The starting design is a 118-residue nanobody set against 5-carboxymethyl-2-hydroxymuconate Delta-isomerase from Nitrosopumilaceae, with all three CDRs on a patch of helix, strand and loop formed mainly by the target's C-terminal portion. Every structure and binding outcome here is computed, and none is measured in an assay.

Target: MPHIVLDQKINLFDFAILFKPLFQKSPLIKIHEMYTDVQGKNALFSTVVIDNSHHDYFIQVMTGKDRTTIRLLPATDPEKTDAVKQSLANLCLEIQKCYPDMNIIKSNLWDFLKTPIANE

Starting binder: QGQLVESGGGLVQPGGSLRLSCADAGDTLLYGYKAWYRQAPGKERELVARINFRGVAKYADFVKGRFTISRDNAKSTLYLQMNSLKPEDTAMYYCARPKKDDSGELYWGQGTRVTVSA

Numbering is sequential along each chain, not by an antibody scheme. In CDR1, Leu29 rests on target Trp110, Tyr31 lies against target Leu93 and Leu113 through Pro116, and Tyr33 covers target Asn103. CDR2 follows the target from Gln96 to Asp101 and forms a salt bridge between binder Arg50 and target Asp7. CDR3 meets target His3, Ser107, Asn108 and Trp110.

## Step 1: Position 32

With aspartate in place of Gly32 in CDR1, the binder is predicted to associate more readily than the starting design. The glycine only grazes target Trp110, and the aspartate has no lasting partner. Hydrogen bonds appear elsewhere, from binder Asn52 to target Asn103 and binder Asp102 to target His3, so the benefit may be indirect. Asp32 is carried forward.

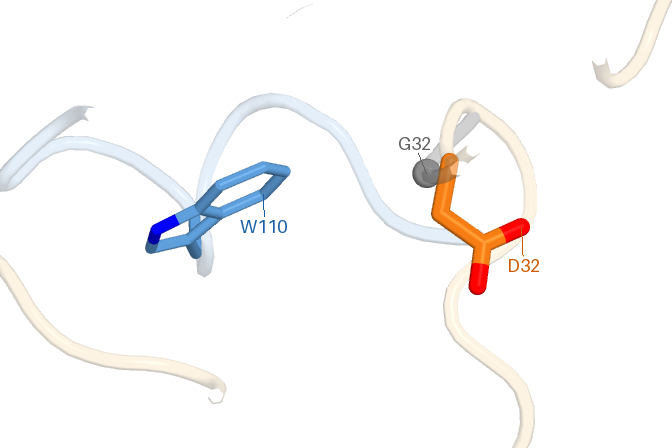
Aspartate (orange) in place of binder Gly32 (gray), with target Trp110 in blue. In every panel, a dashed line is a polar contact in that particular model; the text counts only contacts that most of the models share.

## Step 2: Position 31

Valine in place of Tyr31 in CDR1 is computed to stabilize binding. The smaller side chain still touches target Leu93, Leu113 and Lys114, suggesting that a compact hydrophobic group suffices. Binder Lys100 also no longer sits close to target Lys114, which may relieve repulsion. Val31 joins the best design so far.

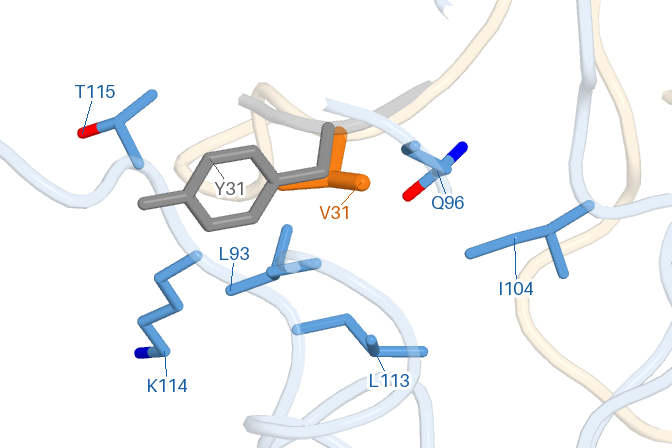
Valine in place of Tyr31, with target Leu93, Leu113 and Lys114.

## Step 3: Position 98

With arginine in place of Pro98 in CDR3, predicted affinity decreases relative to the best design so far. Proline lies against target Trp110, whereas arginine hydrogen-bonds to target Asn103 and the backbone of Pro100 and Met102. The binder sits differently, and the new bonds apparently do not make up for the old arrangement. Pro98 stays.

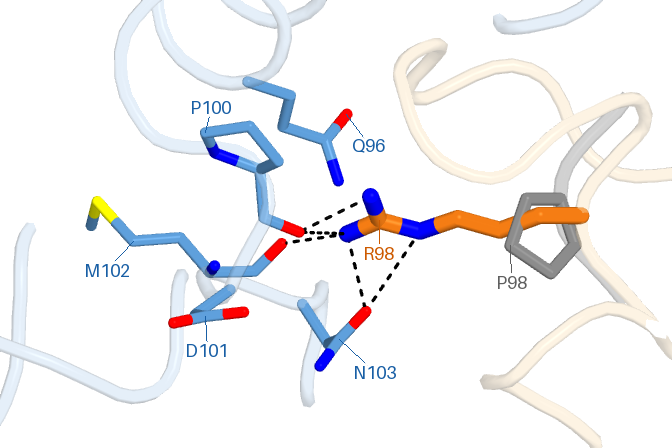
Arginine in place of Pro98, with target Pro100, Met102 and Asn103, the old binder laid onto the new pose.

## Step 4: Position 101

With phenylalanine in place of Asp101 in CDR3, affinity is expected to sink far below that of the best design so far. The aspartate's backbone hydrogen-bonds to target Trp110. A bulky ring might disturb that part of the loop, but the variant cannot be placed reliably, so its contacts are unknown. The aspartate stays.

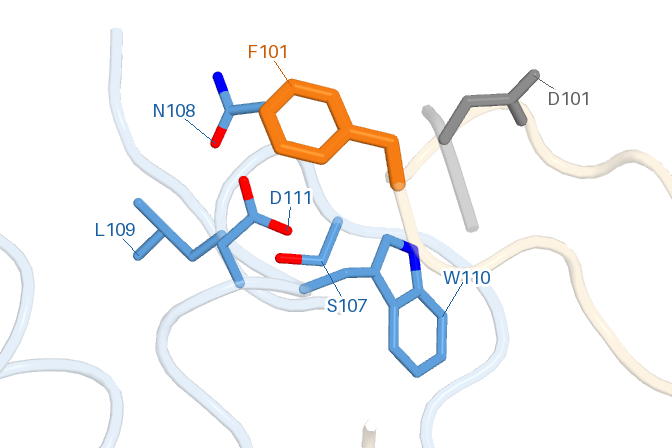
Phenylalanine in place of binder Asp101, laid onto the earlier pose beside target Ser107 and Trp110.

## Step 5: Position 102

For proline in place of Asp102 in CDR3, modelled affinity declines sharply. Aspartate hydrogen-bonds to target His3 and pairs backbone to backbone with target Ser107, while proline merely touches target Asn108. Proline's constrained backbone and missing amide hydrogen probably suit this strand pairing poorly. Asp102 is kept.

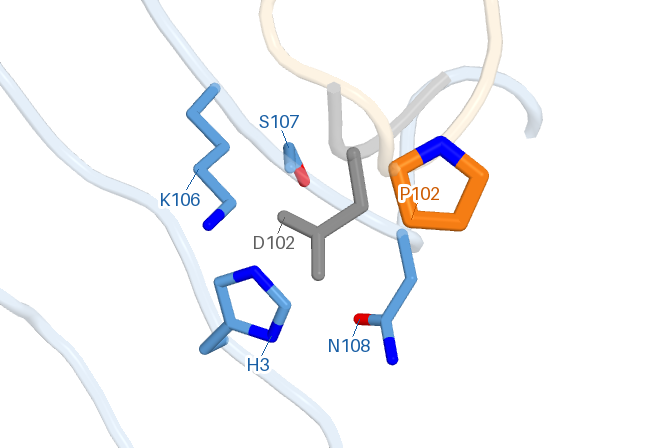
Proline in place of Asp102, with target His3, Ser107 and Asn108.

## Step 6: Position 52

Tyrosine in place of Asn52 in CDR2 severely undermines the predicted interaction. The short amide hydrogen-bonds to target Asn103 and the backbone of target Pro100, in a space that may be too tight for a ring. No dependable arrangement emerges for the variant, and Asn52 remains.

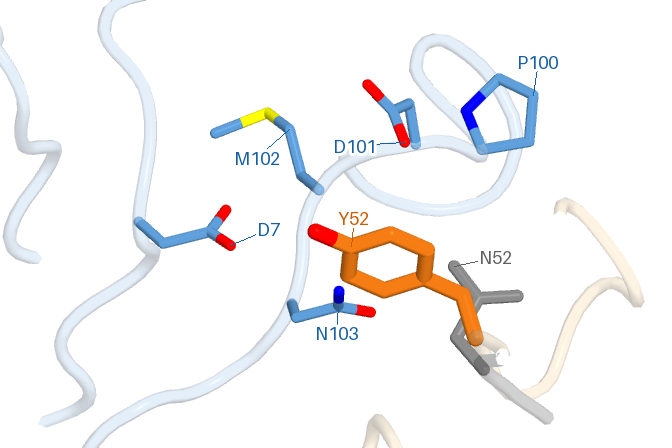
Tyrosine in place of Asn52, laid onto the earlier pose beside target Pro100 and Asn103.

## Step 7: Position 54

With glycine in place of Arg54 in CDR2, the binder is predicted to associate far less readily. Arginine lies along target Lys97 and Pro100 and hydrogen-bonds to the backbone of target Gln96. Glycine has no side chain for either job, which may be why the binder's placement becomes uncertain. Arg54 stays.

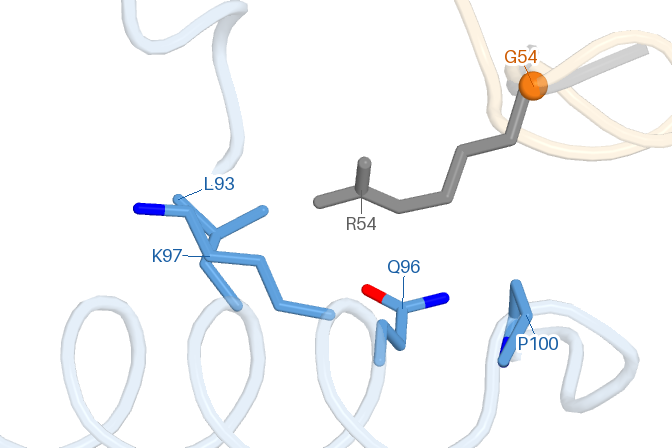
Glycine in place of Arg54, laid onto the earlier pose beside target Gln96, Lys97 and Pro100.

## Step 8: Position 33

Asparagine in place of Tyr33 in CDR1 is computed to be strongly destabilizing for binding. The tyrosine covers target Asn103, presumably with a breadth of surface that a small amide cannot supply. The variant has no reliable binding geometry, and Tyr33 is retained.

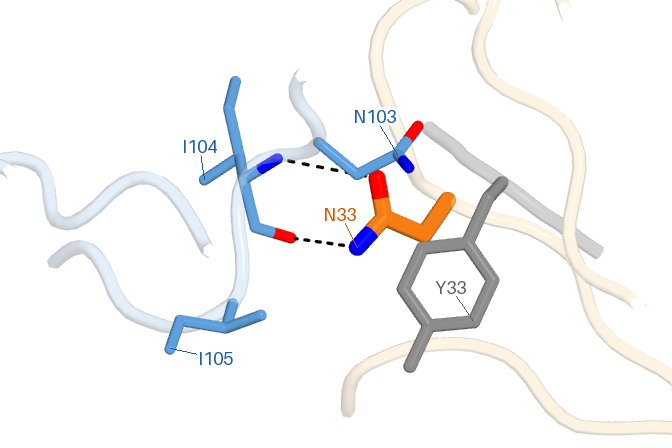
Asparagine in place of Tyr33, with target Asn103, Ile104 and Ile105.

## Step 9: Position 52

With aspartate in place of Asn52, predicted affinity decreases greatly. The shape hardly changes, yet the complex is no longer well defined. Aspartate cannot donate a side-chain hydrogen bond to the carbonyl of target Pro100, and it brings negative charge near target Asp101; either could matter. Asn52 stays.

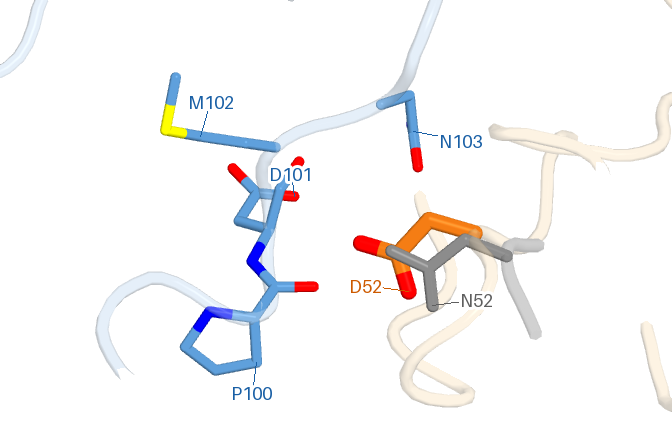
Aspartate in place of Asn52, laid onto the earlier pose beside target Pro100, Asp101 and Asn103.

## Step 10: Position 29

With glutamate in place of Leu29 in CDR1, affinity is expected to stay about level with the best design so far. Leucine's contacts with target Trp110 and Lys114 give way to backbone hydrogen bonding with target Thr115, which binder Phe53 now touches too. The exchange seems to balance out, and Leu29 is kept.

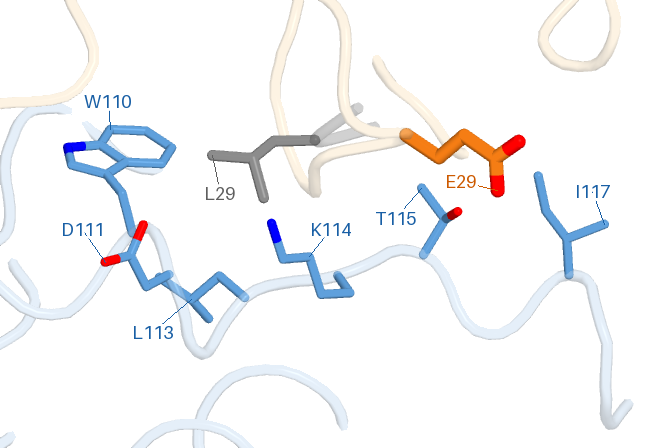
Glutamate in place of Leu29, with target Trp110, Lys114 and Thr115.

## Step 11: Position 52

For methionine in place of Asn52, modelled affinity declines steeply. The variant cannot be positioned with any certainty, but a thioether is unlikely to reproduce the amide's bonds to target Pro100 and Asn103. Together with tyrosine and aspartate, this suggests that both size and hydrogen bonding matter here. Asn52 remains.

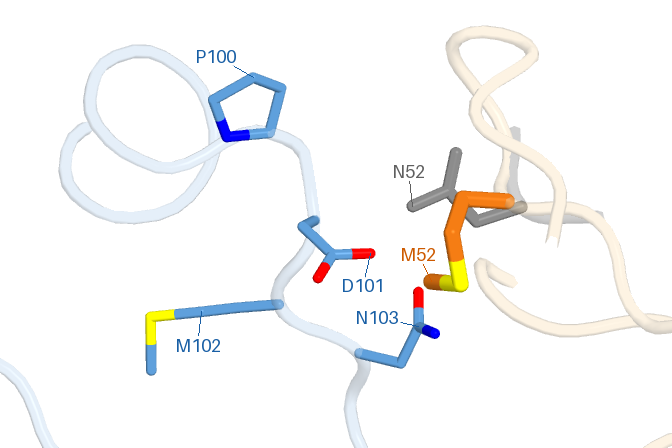
Methionine in place of Asn52, laid onto the earlier pose beside target Pro100 and Asn103.

## Step 12: Position 31

Histidine in place of Val31 undermines the predicted interaction. It keeps contact with target Leu93 and Leu113, leaves Lys114, reaches Ile104 and hydrogen-bonds to Gln96. These contacts do not explain the loss, though burying a polar ring among hydrophobic residues may be costly. Val31 stays.

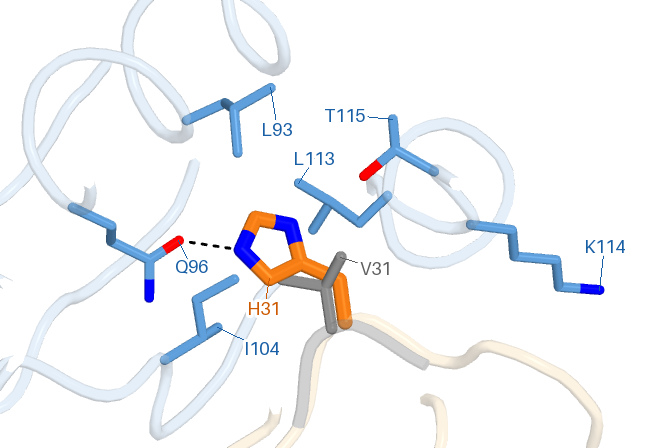
Histidine in place of Val31, with target Leu93, Gln96, Ile104 and Leu113.

## Step 13: Position 102

With glutamate in place of Asp102, the binder is predicted to associate about as readily as the best design so far. The longer residue rests on target His3 and Asn108, giving up the hydrogen bonds to His3 and Ser107. Binder Asp101 takes over the backbone pairing with target Ser107, which may compensate. Asp102 is retained.

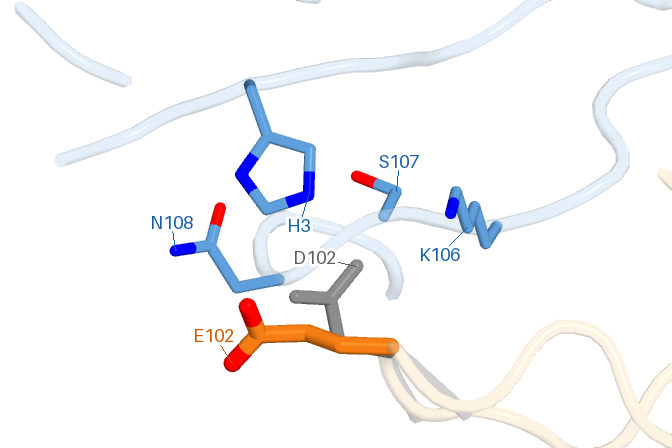
Glutamate in place of Asp102, with target His3, Ser107 and Asn108.

## Step 14: Position 54

Tyrosine in place of Arg54 is computed to destabilize binding. The ring leans on target Gln96 but lacks arginine's hydrogen bond to that residue's backbone and its contacts with target Lys97 and Pro100. A long, flexible donor seems to fit this helix end better. Arg54 is kept.

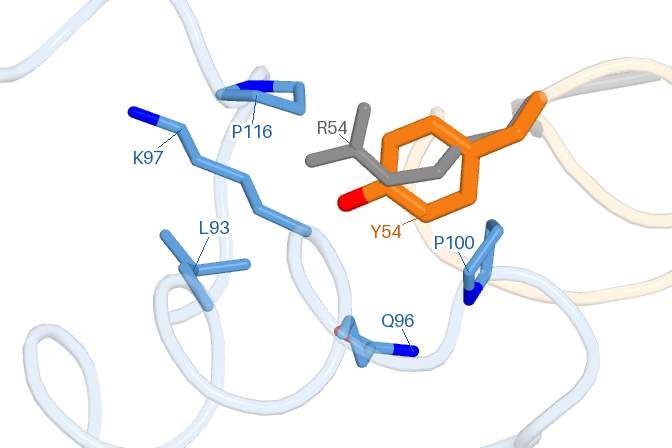
Tyrosine in place of Arg54, with target Gln96, Lys97 and Pro100.

## Step 15: Position 29

With isoleucine in place of Leu29, predicted affinity increases over the best design so far. The side chain stays on target Trp110 and trades target Lys114 for Leu113. Binder Leu30 gains a backbone pairing with target Lys114, and binder Phe53 reaches target Leu93 and Pro116. Moving the branch point appears to settle the surrounding interface. Ile29 is carried forward.

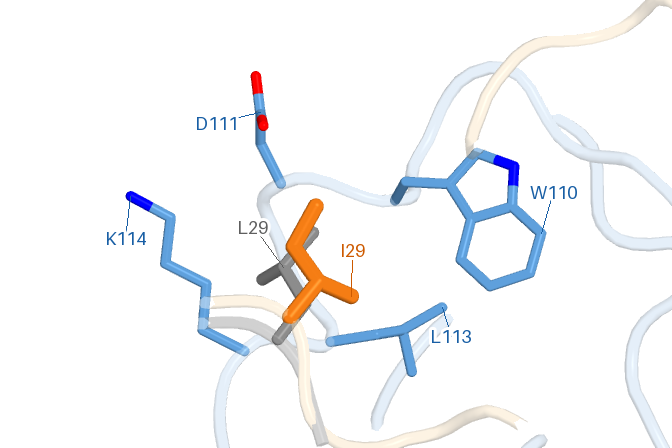
Isoleucine in place of Leu29, with target Trp110, Leu113 and Lys114.

## Step 16: Position 33

With leucine in place of Tyr33, affinity is expected to fall far below that of the best design so far. Leucine still touches target Asn103, but binder Ile29 leaves target Leu113, and binder Leu30 and Val31 lose their backbone bonds to target Lys114 and Leu113. Since asparagine also fares badly, the tyrosine may help hold CDR1 in position. Tyr33 stays.

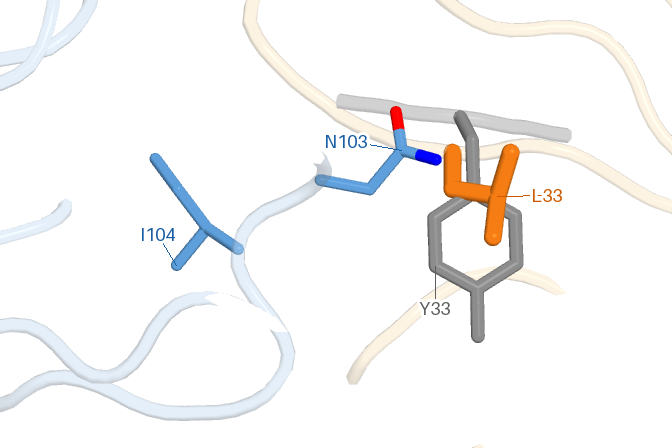
Leucine in place of Tyr33, with target Asn103 and Ile104.

## Step 17: Position 54

For tyrosine in place of Arg54, now alongside Ile29, modelled affinity declines sharply. Here arginine hydrogen-bonds to the backbone of target Leu93 and Gln96, whereas tyrosine only rests on Gln96. Binder Ile29, Leu30 and Phe53 also lose contacts, which may explain why the penalty is larger than in step 14. Arg54 remains.

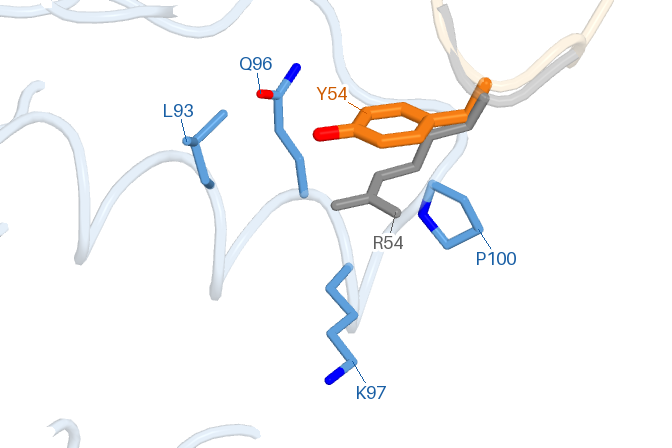
Tyrosine in place of Arg54, with target Leu93, Gln96, Lys97 and Pro100.

## Step 18: Position 101

Alanine in place of binder Asp101 greatly undermines the predicted interaction. The aspartate bonds through its backbone to target Ser107 and Trp110. Alanine could in principle do the same, so these contacts do not explain why the variant lacks a trustworthy placement. With phenylalanine also disfavored, the carboxylate may be shaping CDR3. The aspartate is kept.

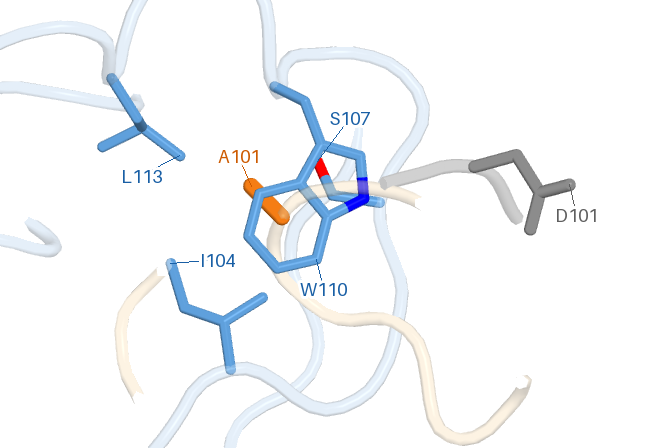
Alanine in place of binder Asp101, laid onto the earlier pose beside target Ser107 and Trp110.

## What the target wants

The best design overall carries isoleucine in place of Leu29, valine in place of Tyr31 and aspartate in place of Gly32, and is predicted to bind far better than the start.

Final binder: QGQLVESGGGLVQPGGSLRLSCADAGDTILVDYKAWYRQAPGKERELVARINFRGVAKYADFVKGRFTISRDNAKSTLYLQMNSLKPEDTAMYYCARPKKDDSGELYWGQGTRVTVSA

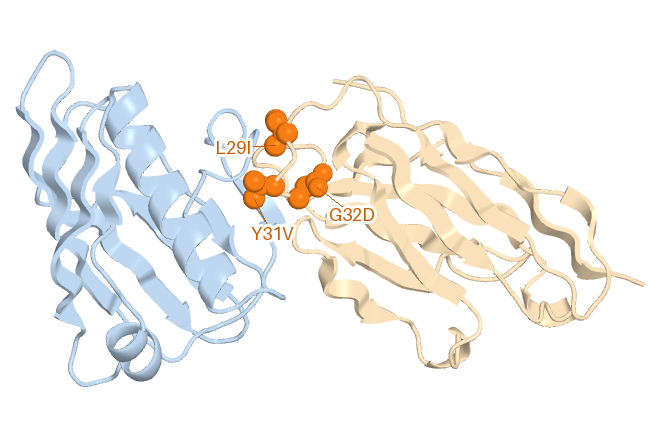
The final complex, with the target pale blue, the binder pale orange and the side chains that differ from the start as orange spheres.

In CDR1, the predictions favor compact, branched hydrophobic residues: Ile29 against target Trp110 and Leu113, and Val31 against target Leu93 and Leu113, with the binder's backbone paired to target Leu113 and Lys114. They also prefer aspartate to glycine at position 32, and tyrosine at 33 over target Asn103.

In CDR2, they favor the small, neutral amide of Asn52 beside target Pro100 and Asn103, and the long donor side chain of Arg54 reaching the backbone of target Leu93 and Gln96. In CDR3, they favor Pro98 on target Trp110, aspartate at 101 and either acidic residue at 102, preserving a backbone pairing with target Ser107.

The predictions argue against rings at binder positions 31 and 54, smaller residues at 33, glycine at 54, arginine at 98, proline at 102, and every replacement tried at 52 and 101. Extra hydrogen bonds alone are a poor guide, since the modelled complex can gain them locally and still fare worse.